The target is the UvrD-like helicase ATP-binding domain of ATP-dependent DNA helicase UvrD1 from Mycobacterium tuberculosis.

Target sequence: DGLNPQQRQAVVHEGSPLLIVAGAGSGKTAVLTRRIAYLMAARGVGVGQILAITFTNKAAAEMRERVVGLVGEKARYMWVSTFHSTCVRILRNQAALIEGLNSNFSIYDADDSRRLLQMVGRDLGLDIKRYSPRLLANAISNLKNELIDPHQALAGLTEDSDDLARAVASVYDEYQRRLRAANALDFDDLIGETVAVLQAFPQIAQYYRRRFRHVLVDEYQDTNHAQYVLVRELVGRDSNDGIPPGELCVVGDADQSIYAFRGATIRNIEDFERDYPDTRTILLEQNYRST

Starting binder sequence: DNILRSLRRILNSLASAVRELRREFDEDDDEDREERRRTRRYLMYRLNSTLSILRDLADDDDEESRRMKRRIRSLIRILERMEAEDEERDR

Folding the sequences together gives this model.
């Protein structure tokens, strides 16, 4: 079928989480699409039981069309989307569980956020030349990508914390309060609030775990901590509630250095190994030639 | 729908950011080259997420939604061309 042994092993693997490490030209898209087709055709997995997370619509469209070519038009309904789009779909169904939010929430763009941060900084008496809205937005985004909420940011301040850390924590707290009062989320909140709902409401997390028996994440090296935790909540870690974890398949690009991209950090790797110690790692055309 | 109105504003903001990045890319300042690459990847992801959300929430028959989708795809192509041009400059 045109696959080398490592590619074939990755297509048919089951029984544990799967990490595929692929270099350029190693055929990772073909492996992912054939794995999805294998799940549907050979293992009887329903299209609604598969969640594939990509970073571009071009990749999503390519994946969808290749799977359709392999197993037919029913695959066109496969849930293939970005992290943020997945979270919007979840939040629209679950927004009533979040205090002060409804399903008709607004999403702030970068200009909306910077304008609000400028007002918050001014109202808190900060020197905007020293604490610009751009600086504050970046710092708050980093905290959100680490799933540090305002209370944690404030509680984490010590006598050794510098003025910037104190300003950021104070601004972050007031900024989030004003967002919630406006029935609004910024882009980072889409991930963080979804995680919060899944963690706070086990029956909601169980619903998605029952639905998504297979979760595939492309470009794993680009994920951040919040995105990792989202995947972990959707997949689960144990069967304590009678629902076994979903089957996780993540794909990383071997050609990209561990320092070049946000999202793939030593922490995410350590957390993944702790949470899924039985992960099978398969190397596709280990890229010894290009390094 | 507040999400759909938000997508319209987000698209306008992203369009402005793409235009600004294109101008900076054309100036080809070596000092900020990696920052421009990071910005391009960020904008690419934001445009793709916006397109995905719009596809999930909007009627296929809605003319405004179709116009926004076309605009997003055009902006994505601009970023793709910048990436290709950047790779040629490295050769």
């Amino acid at each position: 079928d045109g696959l080398n042994p490592q590619q074939r092993q990755a297509v048919v693997h089951e029984g544990s989480p799967l990490l595929i490490v692929a270099g350029a030209g190693s055929g990772k898209t073909a492996v992912l699409t054939r794995r999805i087709a294998y799940l549907m055709a050979a293992r009887g997995v329903g299209v609604g039981q598969i969640l594939a997370i990509t970073f571009t619509n071009k990749a999503a469209a390519e994946m969808r069309e290749r799977v359709v070519g392999l197993v037919g038009e029913k695959a066109r309904y496969m849930w293939v989307s970005t992290f943020h789009s997945t979270c919007v779909r979840i939040l629209r169904n679950q927004a009533a569980l979040i205090e002060g939010l409804n399903s008709n929430f607004s999403i702030y763009d970068a200009d909306d956020s910077r304008r609000l941060l400028q007002m918050v900084g001014r109202d808190l008496g900060l020197d905007i030349k020293r604490y610009s809205p751009r600086l504050l937005a970046n710092a708050i985004s980093n905290l959100k990508n680490e799933l540090i909420d305002p209370h944690q940011a404030l509680a984490g301040l010590t006598e050794d914390s510098d003025d910037l850390a104190r300003a950021v924590a104070s601004v972050y707290d007031e900024y989030q309060r004003r967002l919630r009062a406006a029935n609004a989320l910024d882009f980072d909140d889409l991930i963080g609030e979804t995680v919060a709902v899944l963690q706070a409401f086990p029956q909601i997390a169980q619903y998605y775990r029952r639905r998504f028996r297979h979760v595939l994440v492309d470009e794993y090296q680009d994920t951040n901590h919040a995105q990792y935790v989202l995947v972990r909540e959707l997949v689960g870690r144990d069967s304590n509630d009678g629902i076994p974890p979903g089957e996780l398949c993540v794909v990383g690009d071997a050609d990209q250095s561990i320092y070049a991209f946000r999202g793939a950090t030593i922490r995410n790797i350590e957390d993944f190994e702790r949470d899924y110690p039985d992960t099978r790692t398969i190397l596709l055309e280990q890229n010894y030639r290009s390094t | 729908d507040n999400i759909l109105r938000s997508l319209r504003r987000i698209l306008n903001s992203l369009a402005s950011a793409v235009r600004e990045l294109r101008r900076e890319f054309d100036e080809d300042d070596d000092e900020d080259r990696e920052e421009r690459r990071r910005t391009r990847r960020y904008l690419m992801y934001r445009l793709n997420s916006t397109l995905s959300i719009l596809r999930d929430l909007a009627d296929d028959d809605d003319e405004e939604s179709r116009r926004m989708k076309r605009r997003i795809r055009s902006l994505i192509r601009i970023l793709e061309r910048m990436e290709a041009e950047d790779e040629e400059r490295d050769r």

Every structure and every binding outcome described here is computed; no laboratory measurement of affinity stands behind any of them.

Step 1 takes the starting binder as the template and makes two swaps: leucine 14 to arginine in the binder's first helix, and tyrosine 42 to glutamate in its second. Computed binding goes down sharply, and the template stays as it is. Neither Leu14 nor Tyr42 holds a steady contact with the target, yet with both swaps in place the model no longer settles on one way of docking. One possible reason is that Leu14 is greasy and helps the binder's own helices pack, which a charged arginine would disturb. The swaps are made together, so the blame cannot be divided.

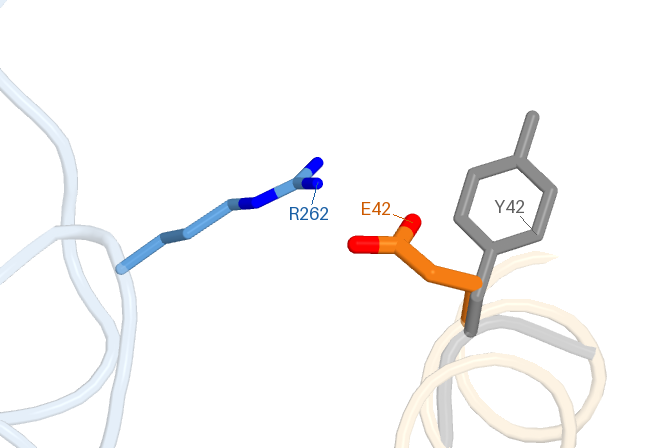
Tyrosine 42 to glutamate near target Arg262, with the old side chain in gray, the new one in orange and the target residue in blue. Only one of the repeated predictions is pictured each time, with dashes for its possible hydrogen bonds; the discussion ignores those that don't recur across predictions.

Step 2 returns to the same template and swaps serine 13 to alanine in helix 1 and glutamate 35 to asparagine in helix 2. The pair is predicted to diminish binding severely, so neither swap is kept. In the template, Ser13 rests against target Asp109, while Glu35 has no lasting partner. Alanine gives up serine's hydroxyl and asparagine gives up glutamate's charge, but the docked position becomes uncertain, and these modest contacts do not explain so large a fall.

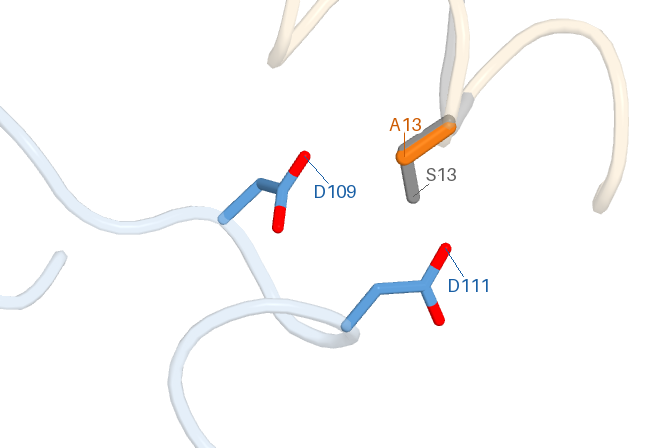
Serine 13 to alanine, laid onto the template's pose beside target Asp109 and Asp111.

In step 3, arginine 41 becomes methionine and aspartate 56 becomes valine, both in helix 2. The predicted effect is close to nil, and the template is left unchanged. Arg41 only grazes target Ala260 and Phe261, and Met41 still brushes Phe261. Asp56 has more to lose: it hydrogen-bonds to target Ser85 and forms a salt bridge with target Arg89, whereas Val56 merely lies against Arg89. Elsewhere, binder Ser13 lets go of Asp109, and binder Arg9 comes near the like-charged target Arg115. Binder Ser52 gains a hydrogen bond to Ser85, which may offset part of what the uncharged valine gives up.

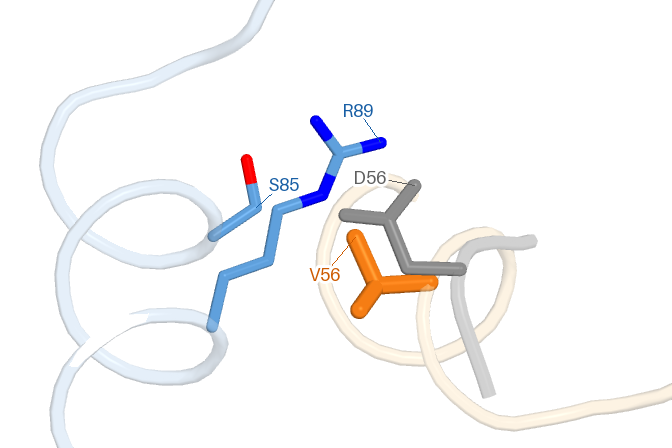
Aspartate 56 to valine beside target Ser85 and Arg89.

Step 4 swaps serine 13 to tyrosine and leucine 51, in helix 2, to isoleucine. The result is expected to be a weaker binder, and the template holds its place. Tyr13 lies against target Ala110 and Asp111 where Ser13 touched Asp109, and Ile51 keeps leucine's contact with target Asn57. Meanwhile binder Asn48 loses two of its hydrogen bonds to Asn57, one from its backbone and one between the side chains. Perhaps the bulky tyrosine upsets the fit around it, so that extra contact surface brings no net gain.

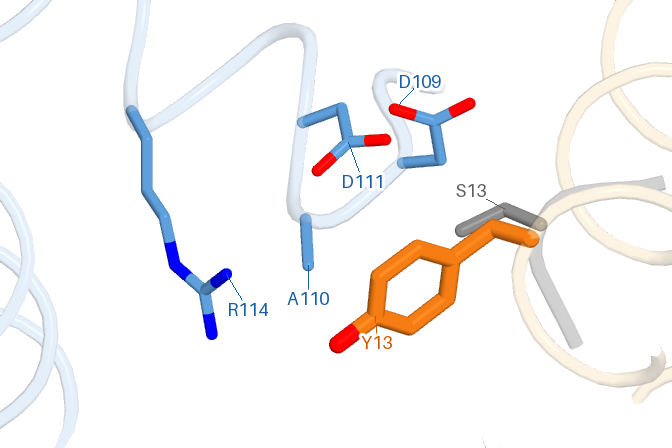
Serine 13 to tyrosine among target Asp109, Ala110, Asp111 and Arg114.

Three swaps make up step 5: isoleucine 10 to glutamine and leucine 14 to arginine in helix 1, with threonine 39 to aspartate in helix 2. Together they are expected to reduce affinity drastically, and none is carried forward. Ile10 packs against target Ile107 and Asp109, while Leu14 and Thr39 have no steady target contact. The model finds no dependable placement for the changed binder. A polar glutamine is probably a poor stand-in for isoleucine next to Ile107, though three swaps at once leave the cause open.

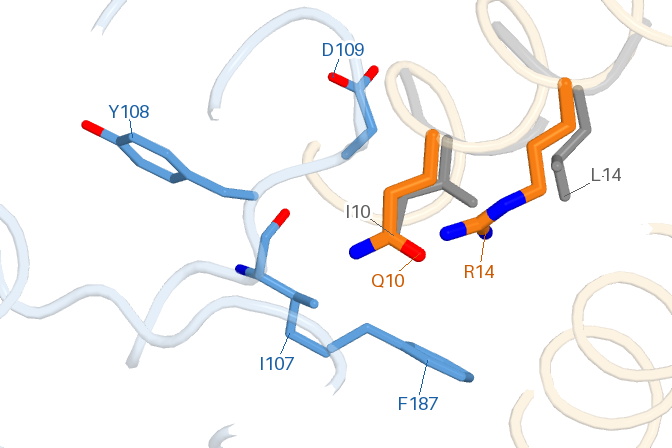
Isoleucine 10 to glutamine and leucine 14 to arginine, laid onto the template's pose near target Ile107, Tyr108, Asp109 and Phe187.

Step 6 stays in helix 2, with asparagine 48 to tyrosine and isoleucine 53 to leucine. Computed binding drops steeply, and the template remains. Asn48 packs on target Thr56 and hydrogen-bonds to Asn57 through both its backbone and its side chain; Ile53 nestles against target Ser85 and Val88. After the swaps, the docking can no longer be trusted. Tyrosine is far larger than asparagine and lacks its amide, which plausibly spoils the meeting with Asn57. Leucine resembles isoleucine in size and greasiness, so its share is harder to judge.

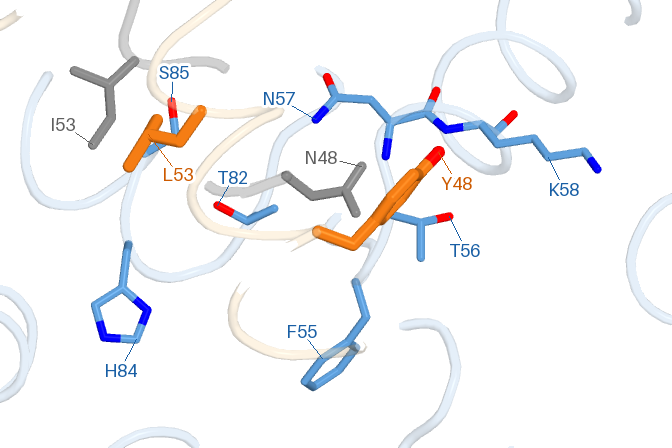
Asparagine 48 to tyrosine and isoleucine 53 to leucine, laid onto the template's pose near target Thr56, Asn57, Ser85 and neighboring residues.

For step 7, aspartate 1, in the loop ahead of helix 1, becomes serine, and isoleucine 53 becomes valine. The predicted effect is negative, so the template is retained. Asp1 forms a salt bridge with target Arg92; Ser1 has no charge to offer and just skims target Asn104. Val53 keeps both of isoleucine's contacts, Ser85 and Val88. The lost charge pairing is the more visible change, although the slightly smaller valine may also contribute.

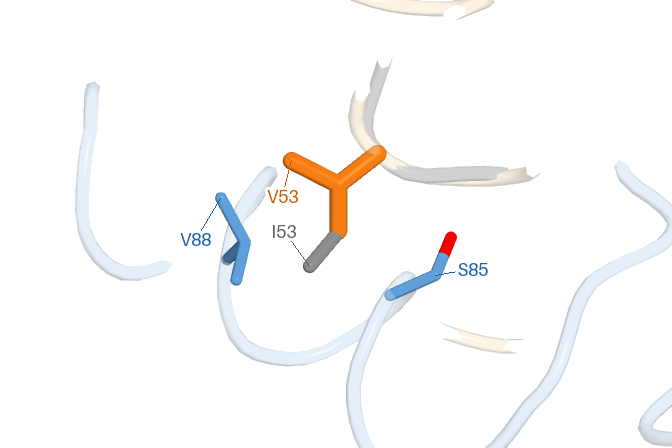
Isoleucine 53 to valine against target Ser85 and Val88.

Step 8 combines arginine 46 to glutamate and isoleucine 53 to serine, both in helix 2, with glutamate 80 to alanine in helix 3. The trio is expected to be a much weaker binder, and all three swaps are dropped. Arg46 lies against target Phe187, Ile53 against Ser85 and Val88, and Glu80 touches nothing on the target for long. The altered binder has no reliable docked position. Serine is small and polar, so it likely fills the space beside Val88 poorly, but the other two swaps cannot be cleared.

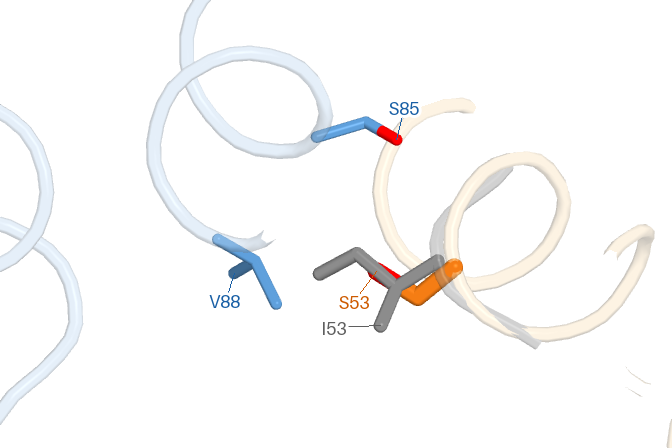
Isoleucine 53 to serine, laid onto the template's pose beside target Ser85 and Val88.

In step 9, serine 6 becomes asparagine and arginine 9 becomes tyrosine, both in helix 1. Binding is predicted to suffer badly, and the template carries on untouched. Ser6 packs on target Ile107 and its side chain hydrogen-bonds to that residue's backbone, while Arg9 forms a salt bridge with target Asp112. The new pair leaves the model without a clear binding position. Tyrosine cannot supply the positive charge that faces Asp112, which may be part of the loss; the effect of the larger asparagine is not separated from it.

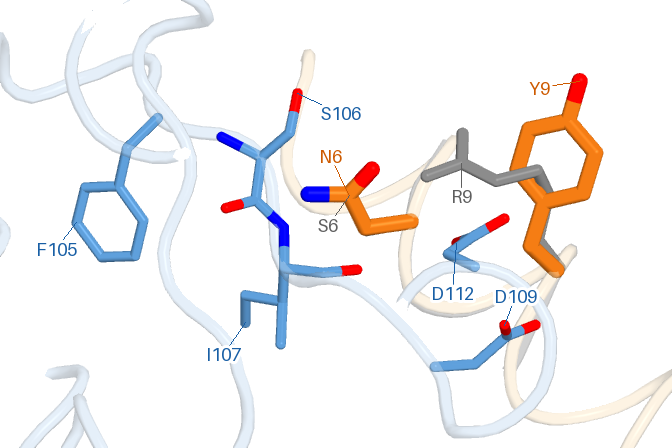
Serine 6 to asparagine and arginine 9 to tyrosine, laid onto the template's pose near target Phe105, Ser106, Ile107, Asp109 and Asp112.

Step 10 swaps serine 13 to alanine, arginine 41 to leucine and isoleucine 53 to serine. Computed binding goes down heavily, and the template is kept. Ser13 touches Asp109, Arg41 makes only fleeting contact with Ala260 and Phe261, and Ile53 packs on Ser85 and Val88; none of these can be followed into the variant, whose docking is unsettled. Replacing greasy Ile53 with a small polar residue is a reasonable suspect, since Arg41 has so little to lose, but this step does not isolate it.

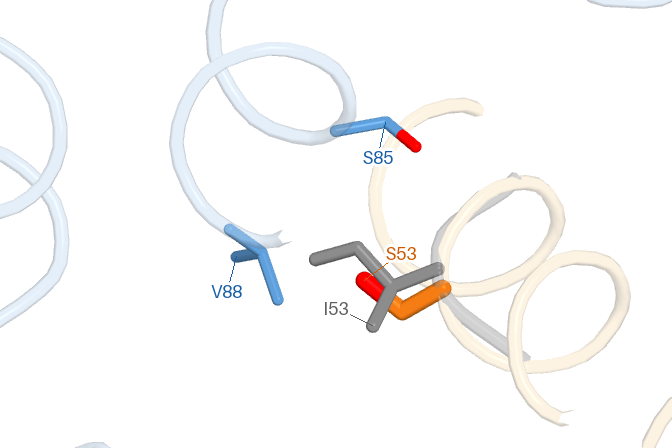
Isoleucine 53 to serine, laid onto the template's pose with target Ser85 and Val88.

Step 11 makes three swaps along helix 2: asparagine 48 to aspartate, serine 49 to isoleucine and serine 52 to glycine. Computed binding goes up, and the triple variant becomes the new template. Asp48 still packs on Thr56, now also on Asn57, and its side chain still hydrogen-bonds to Asn57's backbone. Ser49 hydrogen-bonds to target Thr82 and packs on Phe187; Ile49 trades that bond for packing on His84 and Phe187. Ser52 loses its hydrogen bond to Asn57, while Gly52 makes one from its backbone to Ser85. Nearby, binder Ile3 reaches Ile107, Arg9 hydrogen-bonds to Ile107's backbone and Tyr42 settles on Ala110, though Ser13 leaves Asp109 and Tyr45 leaves target Phe55. A greasy side chain plausibly suits aromatic Phe187, but the three swaps share the credit.

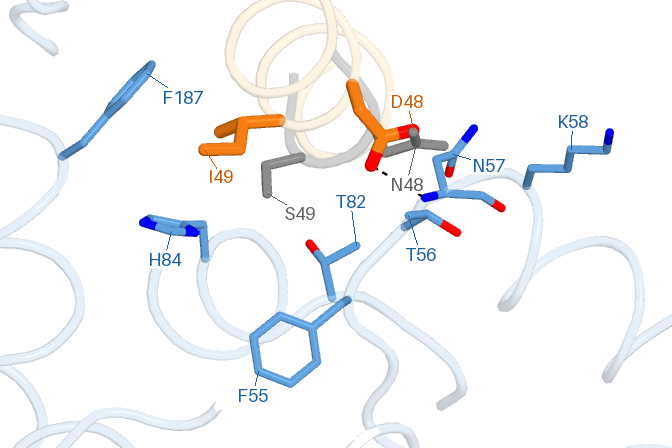
Asparagine 48 to aspartate and serine 49 to isoleucine near target Thr56, Asn57, Thr82, His84 and Phe187.

Step 12 builds on this template with aspartate 48 to threonine, glycine 52 to leucine and isoleucine 53 to leucine. The combination is predicted to diminish binding greatly, and the template stands. Asp48 has its packing and hydrogen bond at Asn57, Gly52 its backbone bond to Ser85, and Ile53 now packs on Val88 and Ile107. With the swaps, no docked arrangement is convincing. Leucine adds bulk where glycine lets the backbone meet Ser85, a likely but unproven source of trouble.

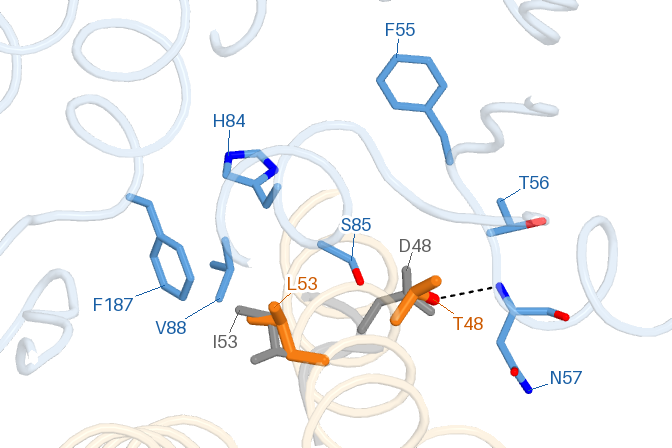
Aspartate 48 to threonine and isoleucine 53 to leucine near target Thr56, Asn57, Ser85, Val88 and surrounding residues.

Step 13 changes helix 1 in three places: isoleucine 3 to threonine, isoleucine 10 to glutamine and leucine 14 to arginine. Affinity is expected to fall a long way, so the template does not move. On paper the variant looks well connected. Thr3 hydrogen-bonds to Arg92 and to Phe105's backbone, Gln10 to Asp112 and to Ile107's backbone, and Arg14 forms a salt bridge with Asp109. In exchange, position 3 stops packing on Arg92 and Phe105, position 10 stops packing on Ile107, Arg9 loses its bond to Ile107's backbone and binder Arg46 loses a salt bridge with Asp109. The likely lesson is that polar bonds do not repay the greasy packing given up.

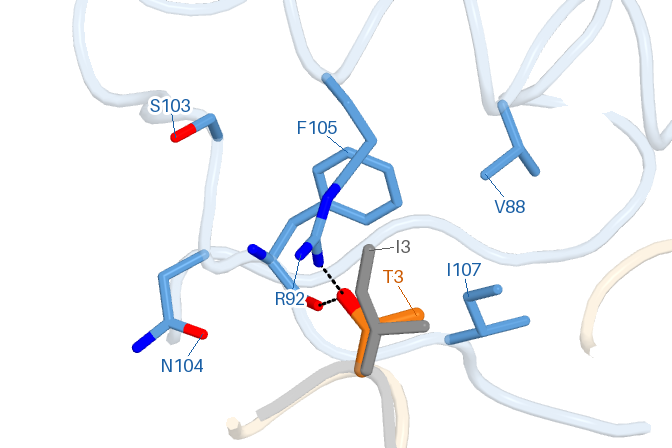
Isoleucine 3 to threonine near target Val88, Arg92, Asn104, Phe105 and Ile107.

In step 14, asparagine 2 becomes histidine, isoleucine 10 becomes histidine and, in helix 2, arginine 38 becomes phenylalanine. This is expected to be a far weaker binder, and the swaps go no further. His2 keeps asparagine's hydrogen bonds with Asn104 but no longer packs on Ser106. His10 still packs on Ile107 and Asp109 and adds hydrogen bonds to Asp112 and to the backbones of Ile107 and Asp109. Position 38 has no steady target contact before or after. Arg9 does lose its bond to Ile107's backbone, but the contacts alone do not account for such a fall; a polar ring in isoleucine's place may be one cost.

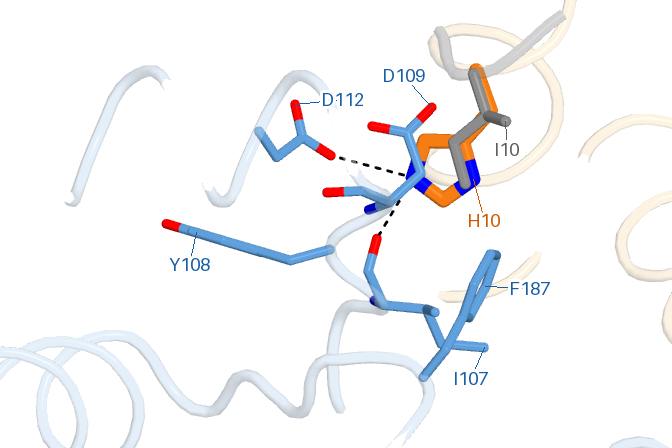
Isoleucine 10 to histidine near target Ile107, Asp109, Asp112 and Phe187.

Step 15 swaps tyrosine 42 to glutamate and arginine 46 to glutamine, both in helix 2. The predicted effect is positive, and the double variant takes over as the template. Tyr42 packs on Ala110, while Glu42 forms a salt bridge with target Arg134, a natural match of opposite charges. Arg46 has salt bridges with Asp109 and Asp111; Gln46 gives these up, keeps packing on Ala110, adds Phe187 and hydrogen-bonds to Ala110's backbone. Ile3 gains a backbone-to-backbone hydrogen bond with Phe105 but, like Ile53, leaves Ile107, and Ser13 loses a hydrogen bond to Asp111. The gain belongs to the pair. Glu42 also appears in step 1, beside Arg14 and in a different template, so that failure need not be its doing.

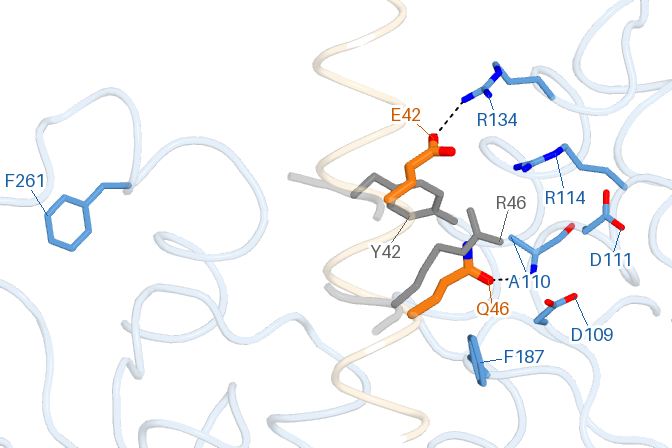
Arginine 46 to glutamine and tyrosine 42 to glutamate near target Asp109, Ala110, Asp111, Arg134 and Phe187.

Step 16 tries asparagine 2 to glutamine, isoleucine 10 to glutamine and, in helix 2, arginine 55 to lysine. Computed binding goes down markedly, and the template stays. Gln2 keeps its backbone bond to Asn104 but loses the side chain's bond to that residue's backbone. Gln10 again swaps packing on Ile107 for hydrogen bonds to Asp112 and Ile107's backbone. Arg55 sits near like-charged target Arg64, and Lys55 only brushes Asn57. Ser6 also loses its hold on Ile107, and Ile3 its backbone bond with Phe105. Loss of greasy contact at Ile107 again fits the result, without proving it.

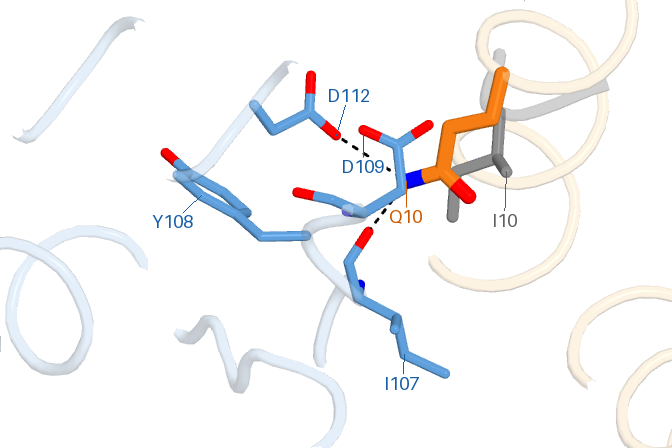
Isoleucine 10 to glutamine near target Ile107, Tyr108, Asp109 and Asp112.

Step 17 pairs isoleucine 3 to threonine with isoleucine 10 to glutamine. The double swap is predicted to weaken binding severely, and the template is not replaced. Thr3 again bonds to Arg92 and Phe105 and touches Ile107, but no longer packs on Arg92 or Phe105; Gln10 makes the same polar bonds as before. Asn2, Ser6 and Arg9 each lose a contact with Asn104 or Ile107. Arg14 is absent this time, so the large drop does not depend on it. Two greasy side chains turned polar remain the simplest explanation, though neither is tested alone.

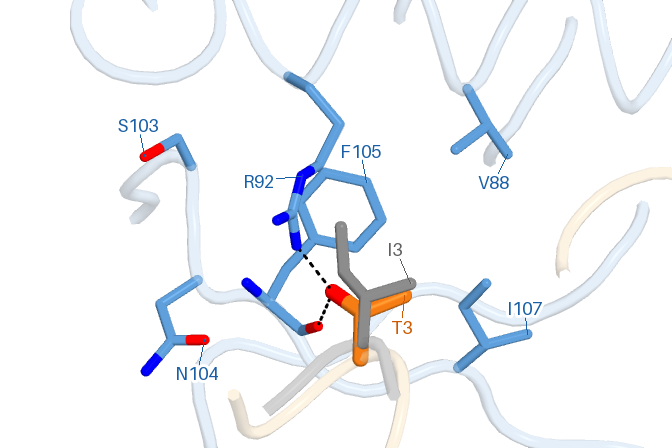
Isoleucine 3 to threonine near target Arg92, Asn104, Phe105 and Ile107.

The best design overall is the template adopted in step 15. It carries five swaps relative to the start, Glu42, Gln46, Asp48, Ile49 and Gly52, and is expected to be a far stronger binder than the starting design.

Final binder sequence: DNILRSLRRILNSLASAVRELRREFDEDDDEDREERRRTRRELMYQLDITLGILRDLADDDDEESRRMKRRIRSLIRILERMEAEDEERDR

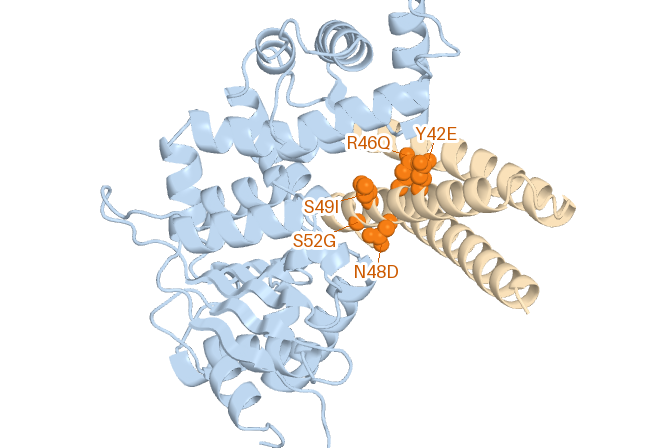
The whole final complex, with the target in pale blue, the binder in pale orange and the side chains that differ from the start as orange spheres.

What the predictions favor is a binder that meets this target with two helices of different character. On helix 1, positions 3 and 10 favor isoleucine, packed around Arg92, Phe105 and Ile107; polar replacements do badly every time, even when they add hydrogen bonds, though always in company. Small Ser6, Arg9 facing Asp112 and Asp1 facing Arg92 also look worth keeping, with the same caution. Leu14 is best left greasy: arginine there accompanies a large loss each time.

On helix 2, acidic Glu42 suits Arg134, uncharged Gln46 suits Ala110 and Phe187, Asp48 suits Asn57, greasy Ile49 suits His84 and Phe187, and Gly52 lets the backbone reach Ser85. These arrive in groups, so their separate worth is unknown. Isoleucine is the safest choice at position 53 beside Val88, since leucine, valine and serine all appear only in weaker variants. Asp56 seems more forgiving, as valine there, alongside Met41, changes little. Above all, avoid bulk at positions 48 and 52, and do not trade greasy contact near Ile107 for polar bonds on the strength of their number.